# Side chains at the interface of a minibinder and a BrnT family toxin

The target is a bacterial BrnT family toxin: MDFEWDEKKELANKKKHGVSFLEASEVFADELSSCVRDPDHSDEEERFLLFGASLKGNFLVVSFTERLETIRIISARPMTRLERNTYEQ

The starting binder is a 65-residue miniprotein: MNLSKEEALKMLSENKDVFIKYSSKKYEELMSFAEAWLNGEVTEEEVFYFNVRMQRFAKKILLAQ

The two are predicted to dock like this:
């Protein structure tokens, strides 16, 4: 599983959310992760939201697209309190 | 990957015994939601959160088998 991302978007994401895309990529190894379609996208490229934990135990929501053998990470953030409650239940 | 209402009902019904053994309360909540979904009684937002919860619940139990 190969990952890619825009370095400028990663920098902005780290400034806004405190999460690197390297840490976000770890969530893809979480066997208990939930993957759902991003409902806010109506257009040309499907986006997905991955709910899960990084290796150090941070609960994250990772926005990504999938192209053949590559995962493109778009953004990543901590789960909100509501999302953690839903996910952990 | 989003479960359809039919996929959710199938998963819950086909694995009923193991899911109930883990948590009868959670099973009943998930089955009740899936039935309401089949009847058109839920919002898209509720379906979104159901999918997040259902996938993790199923993985926790089925991977432990």
């Amino acid at each position: 599983m190969d990952f890619e991302w825009d370095e400028k978007k990663e920098l902005a994401n780290k400034k806004k959310h405190g999460v690197s895309f390297l840490e976000a990529s770890e969530v893809f190894a979480d066997e208990l992760s939930s993957c759902v379609r991003d409902p806010d996208h109506s257009d040309e490229e499907e986006r997905f939201l991955l709910f899960g934990a990084s290796l150090k135990g941070n609960f994250l929501v990772v926005s990504f697209t999938e192209r053949l053998e590559t995962i493109r990470i778009i953004s990543a953030r901590p789960m909100t309190r509501l999302e953690r409650n839903t996910y952990e239940q | 990957m989003n479960l359809s209402k039919e996929e959710a009902l199938k998963m819950l019904s086909e694995n009923k015994d193991v899911f109930i053994k883990y948590s009868s309360k959670k099973y009943e909540e998930l089955m009740s939601f899936a039935e309401a979904w089949l009847n058109g009684e839920v919002t898209e937002e509720e379906v979104f959160y159901f999918n997040v919860r259902m996938q993790r619940f199923a993985k926790k139990i089925l991977l432990a088998q």

The site spans a loop of the target (Glu31 to Ser33), the following strand (Ser34 to Arg37), a hydrophobic patch (Val36, Pro39, Leu49 and Phe51) and the C-terminal end (Thr86 to Gln89). The binder covers it mainly with helix 3, helped by its first two residues and by Lys26 on helix 2. Every structure and binding outcome described here is computed rather than measured. Each variant is compared with the parent sequence, the best design up to that point.

## The hydrophobic patch

The edit F48Q, on helix 3, is predicted to weaken binding greatly. Binder Phe48 lies against target Val36, Pro39, Leu49 and Phe51, whereas the glutamine variant has no reliable placement on the target. A polar amide is probably a poor substitute for an aromatic ring among these nonpolar side chains.

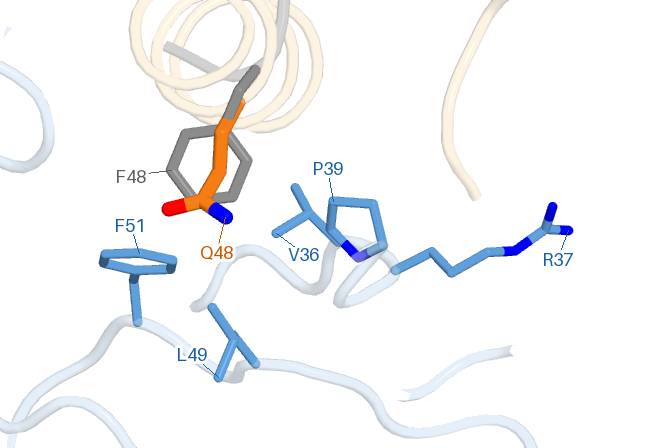
F48Q, with the old side chain in gray, the new one in orange, and target Val36, Pro39, Leu49 and Phe51 in blue. The close-ups each come from a single predicted structure, whose polar contacts are dashed; a bond that most other predictions lack is treated as absent in the text.

With V52I, one turn along the helix, the modelled interface improves. Binder Val52 touches target Val36, Phe51 and Tyr87, and its backbone hydrogen-bonds to target Ser34. Isoleucine keeps that bond and both aromatic neighbours while exchanging Val36 for target Thr86. Its extra carbon may fill the space better while preserving valine's branch at the beta carbon. V52I enters the parent sequence.

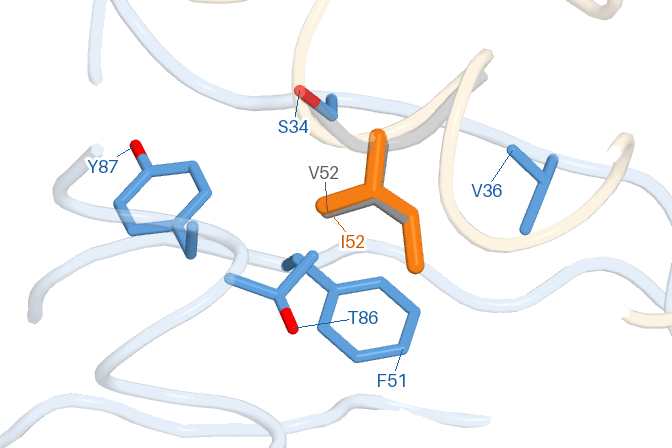
V52I beside target Ser34, Val36, Phe51, Thr86 and Tyr87.

Repeated on this new parent sequence, F48Q again makes the modelled interface deteriorate sharply. Without the ring on the hydrophobic patch, no dependable complex emerges, so binder Ile52 does not appear to compensate.

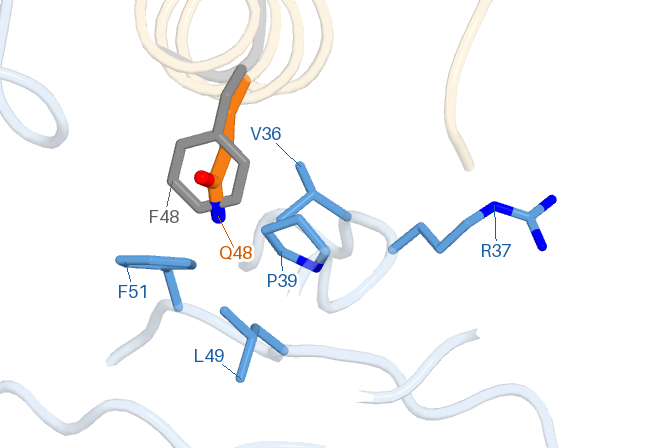
F48Q facing target Val36, Pro39, Leu49 and Phe51.

F48L is also predicted to weaken binding severely. Leucine is nonpolar, yet the phenylalanine's packing gives way to an uncertain binding position. Together with the glutamine result, this suggests that the patch needs the breadth or flatness of a ring.

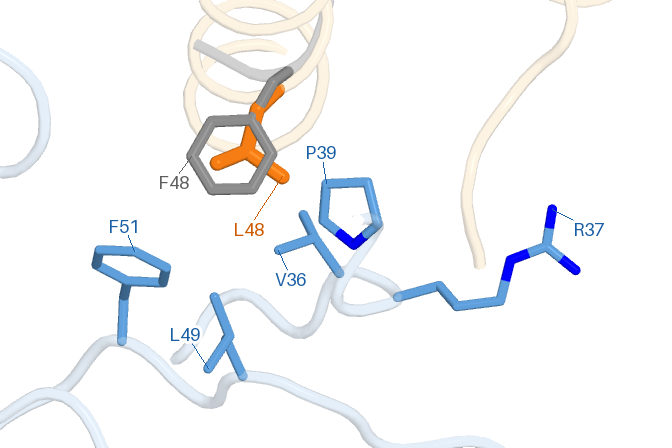
F48L near target Val36, Pro39, Leu49 and Phe51.

## The strand and the middle of helix 3

The modelled interface deteriorates markedly with Q55L. Binder Gln55 rests against target Ser34 and hydrogen-bonds to the backbone of target Cys35. A leucine side chain cannot make such a bond, which may be why the variant cannot be placed with confidence.

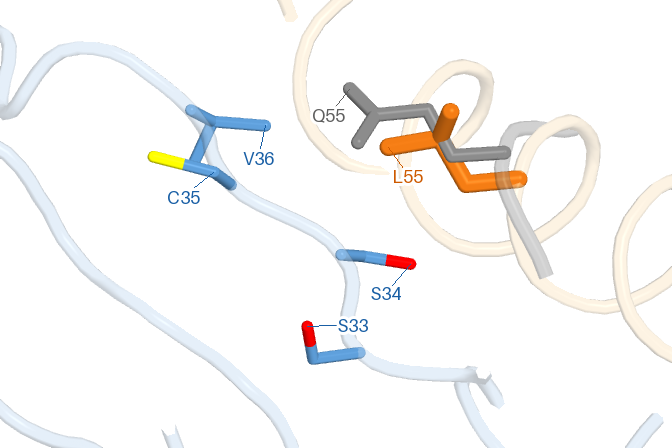
Q55L overlaid on the earlier design's pose, with target Ser33, Ser34, Cys35 and Val36.

I52L is predicted to weaken binding substantially. Isoleucine fits against target Phe51, Thr86 and Tyr87, but its isomer yields no convincing complex. As the two are the same size, the position of the branch probably matters.

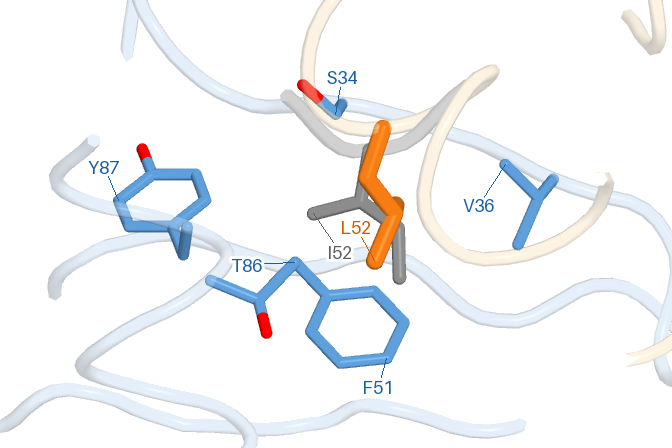
I52L among target Ser34, Val36, Phe51, Thr86 and Tyr87.

When Q55R and R56T come together, the modelled interface deteriorates greatly. They remove binder Gln55, bonded to target Cys35, and binder Arg56, which leans on target Tyr87 and hydrogen-bonds to the backbone of target Tyr87 and Glu88. The variant's placement is unresolved, and either edit could be responsible.

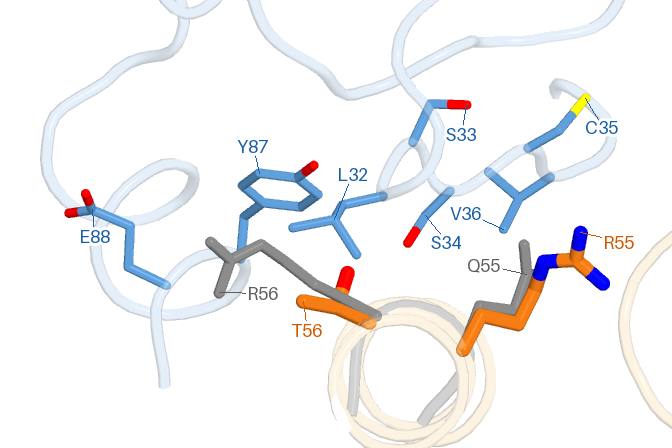
Q55R and R56T superimposed on the earlier design's pose, with target Ser34, Cys35, Tyr87 and Glu88.

For I52M, binding is predicted to weaken by a wide margin. No trustworthy arrangement replaces isoleucine's contacts with target Phe51, Thr86 and Tyr87. Methionine is flexible and unbranched, adding to the evidence that this position prefers a compact, beta-branched shape.

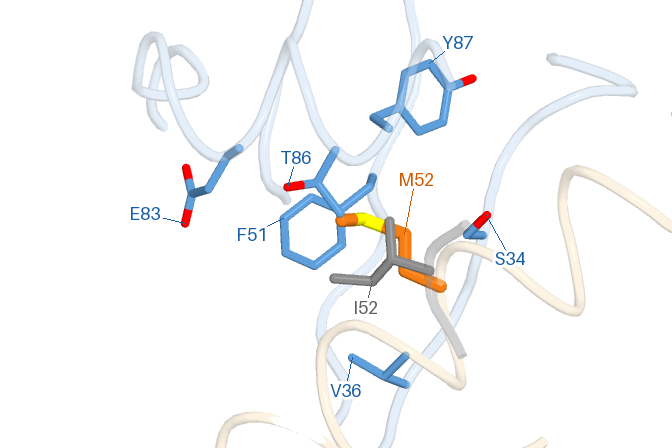
I52M with target Val36, Phe51, Glu83, Thr86 and Tyr87.

Pairing R53D with Q55R is predicted to weaken binding heavily. In the parent sequence, binder Arg53 touches target Thr86 and binder Gln55 bonds to the strand, but the variant is too uncertain for contacts to be assigned. Q55R is common to two unfavorable pairs, although neither isolates it, and the charge reversal at position 53 may contribute.

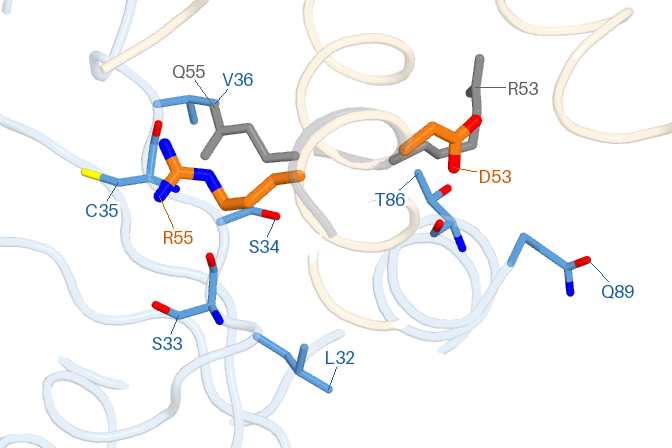
R53D and Q55R laid onto the earlier design's pose, with target Ser34, Cys35, Thr86 and Gln89.

With Y49F and I52V, the modelled interface deteriorates. Binder Phe49 keeps tyrosine's contact with target Thr86 and adds target Glu83. Binder Val52 gives up Thr86 and settles against target Ser34 and Val36, while binder Arg56 loses its bond to target Glu88. The result fits the earlier preference for isoleucine, though the missing tyrosine hydroxyl may also count. The parent sequence still carries only V52I.

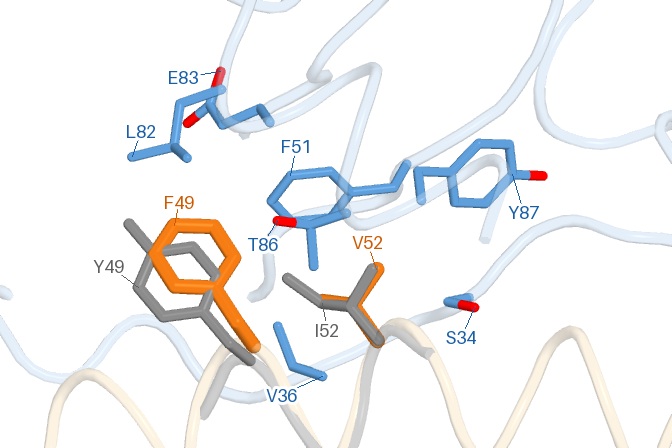
Y49F and I52V alongside target Val36, Phe51, Glu83, Thr86 and Tyr87.

## The binder's N-terminus

N2W is predicted to weaken binding drastically. Binder Asn2, in the opening loop, touches target Val36 and hydrogen-bonds to the backbone of target Arg37. With tryptophan the binder has no well-defined position, perhaps because the bulky ring cannot reproduce a small amide's bond to the strand.

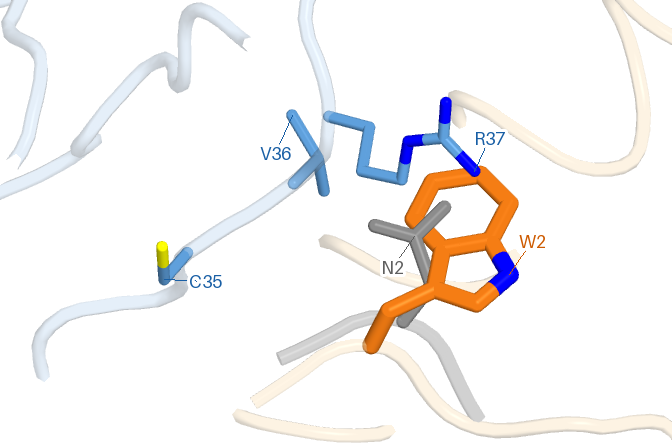
N2W next to target Cys35, Val36 and Arg37.

Combining M1F and R56F makes the modelled interface deteriorate severely. In the parent sequence, binder Met1 lies against the target's Cys35 and the target's own Phe48, while binder Arg56 bonds to the target's C-terminal backbone. The variant gives no credible complex. Phenylalanine cannot supply arginine's side-chain hydrogen bonds, but the two edits' effects cannot be separated.

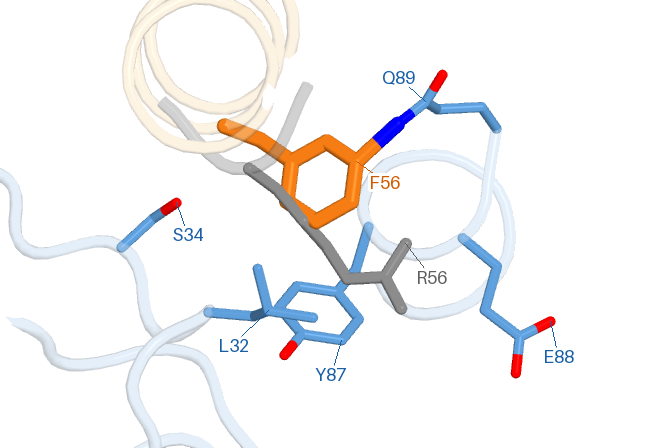
R56F with target Leu32, Ser34, Tyr87, Glu88 and Gln89.

## The target's loop and C-terminal end

E28D together with R56H is predicted to strengthen binding. Binder position 28, on helix 2, makes no lasting target contact before or after. At position 56, histidine gives up arginine's bonds to the backbone of target Tyr87 and Glu88. It nestles against target Leu32 and Tyr87, hydrogen-bonding to the Leu32 backbone and to Tyr87, while its own backbone bonds to target Ser34. Binder Ile52 also gains target Val36, and binder Arg53 reaches target Gln89.

Histidine's compact ring can both donate and accept hydrogen bonds, which may suit bridging the loop and the C-terminal end. A contribution from E28D cannot be excluded, and both edits are carried forward.

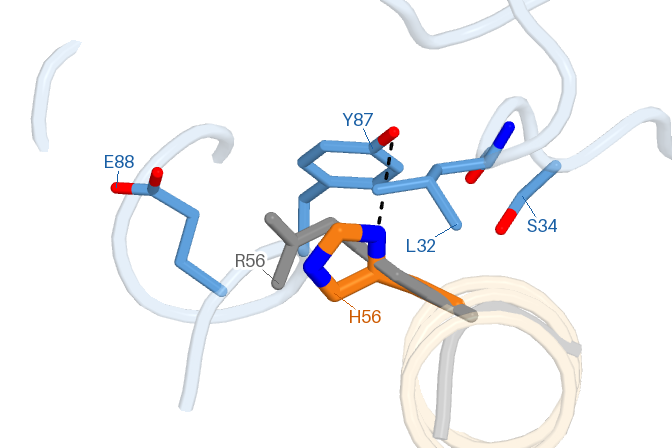
R56H amid target Leu32, Ser34, Tyr87 and Glu88.

L63V, near the end of helix 3, is predicted to weaken binding greatly. Binder Leu63 rests on target Glu31, which the shorter valine only grazes, while binder His56 picks up target Glu88. Lost reach and valine's lower helix propensity may matter, but the contacts alone do not explain so large an effect.

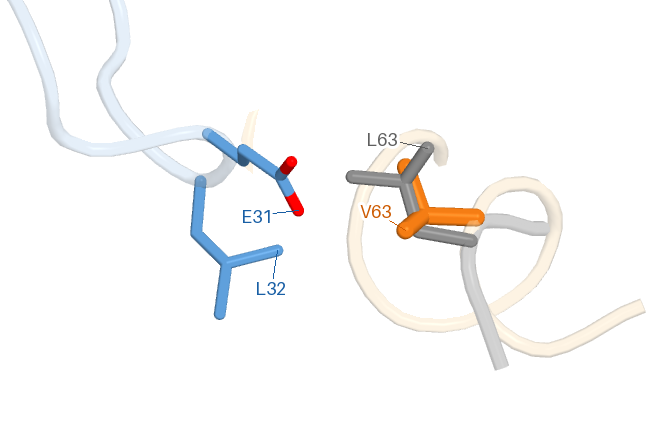
L63V opposite target Glu31 and Leu32.

The modelled interface improves with R53T. Arginine lies against target Thr86 and Gln89, whereas threonine hydrogen-bonds to the Thr86 backbone and still touches Gln89. Binder His56 also gains contact with target Glu88. A short hydroxyl side chain plausibly secures this segment with less loss of flexibility than a long arginine. R53T joins the parent sequence.

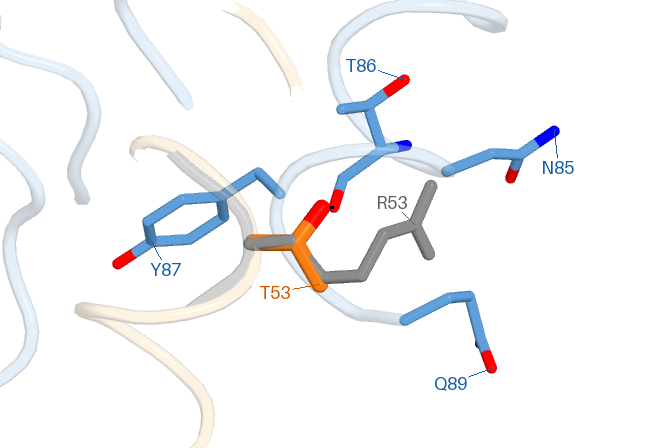
R53T by target Asn85, Thr86, Tyr87 and Gln89.

I52L with H56R is predicted to weaken binding sharply. The pair replaces binder Ile52, seated on target Val36, Phe51, Thr86 and Tyr87, and the histidine bridging target Leu32 and Tyr87. No reliable complex results. Leucine alone is strongly unfavorable in an earlier variant and might suffice here, so arginine's share is unknown.

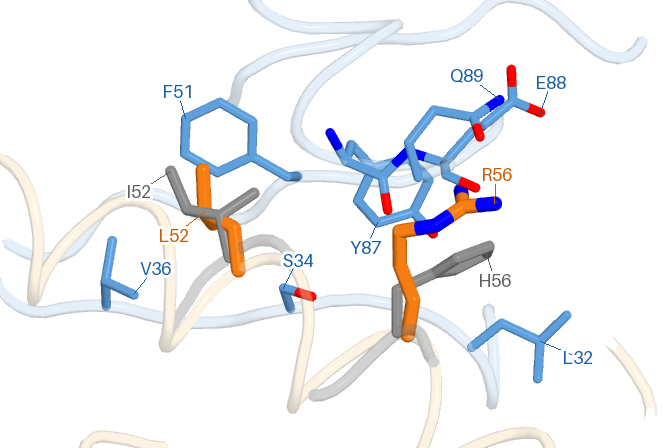
I52L and H56R mapped onto the earlier design's pose, with target Leu32, Val36, Phe51 and Tyr87.

Under K26D and I52V, the modelled interface deteriorates steeply. Binder Lys26 touches target Gln89 and binder Ile52 fills the centre of the site, but the variant's position is indeterminate. Valine is tolerated in earlier designs, so an aspartate near the target's acidic C-terminal end may add a penalty, although no variant tests it alone. Neither edit is kept.

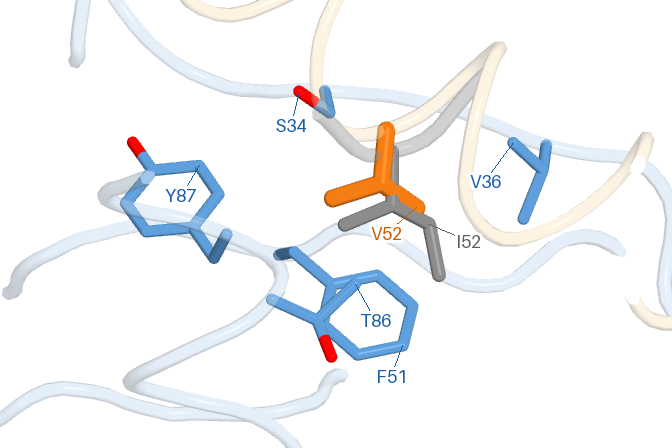
I52V placed on the earlier design's pose, with target Val36, Phe51, Thr86 and Tyr87.

## The whole interface

The best design carries E28D, V52I, R53T and R56H: MNLSKEEALKMLSENKDVFIKYSSKKYDELMSFAEAWLNGEVTEEEVFYFNITMQHFAKKILLAQ

Its interface is modelled with confidence, and together these edits are predicted to strengthen binding greatly over the starting design.

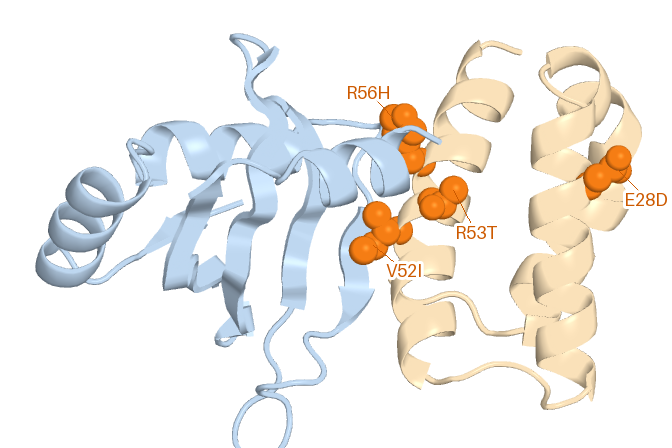
The final complex, with the target in pale blue, the binder in pale orange and the side chains that differ from the start as orange spheres.

The predictions favor a binder whose helix 3 provides a broad aromatic ring at position 48 and a beta-branched hydrophobic residue at 52, with isoleucine ahead of valine. Around these they favor polar side chains that bond to the target's backbone: binder Asn2 and Gln55 along the strand, Thr53 at the C-terminal end and His56 at the loop, the last introduced only together with Asp28. At the edges, they support keeping binder Leu63 and, less certainly, Lys26.

They argue against glutamine or leucine at binder position 48, leucine or methionine at 52, leucine at 55, tryptophan at 2 and valine at 63. Arginine at 55, threonine or phenylalanine at 56, phenylalanine at 1 or 49, and aspartate at 26 or 53 appear only in unfavorable pairs, so the case for avoiding them is less direct.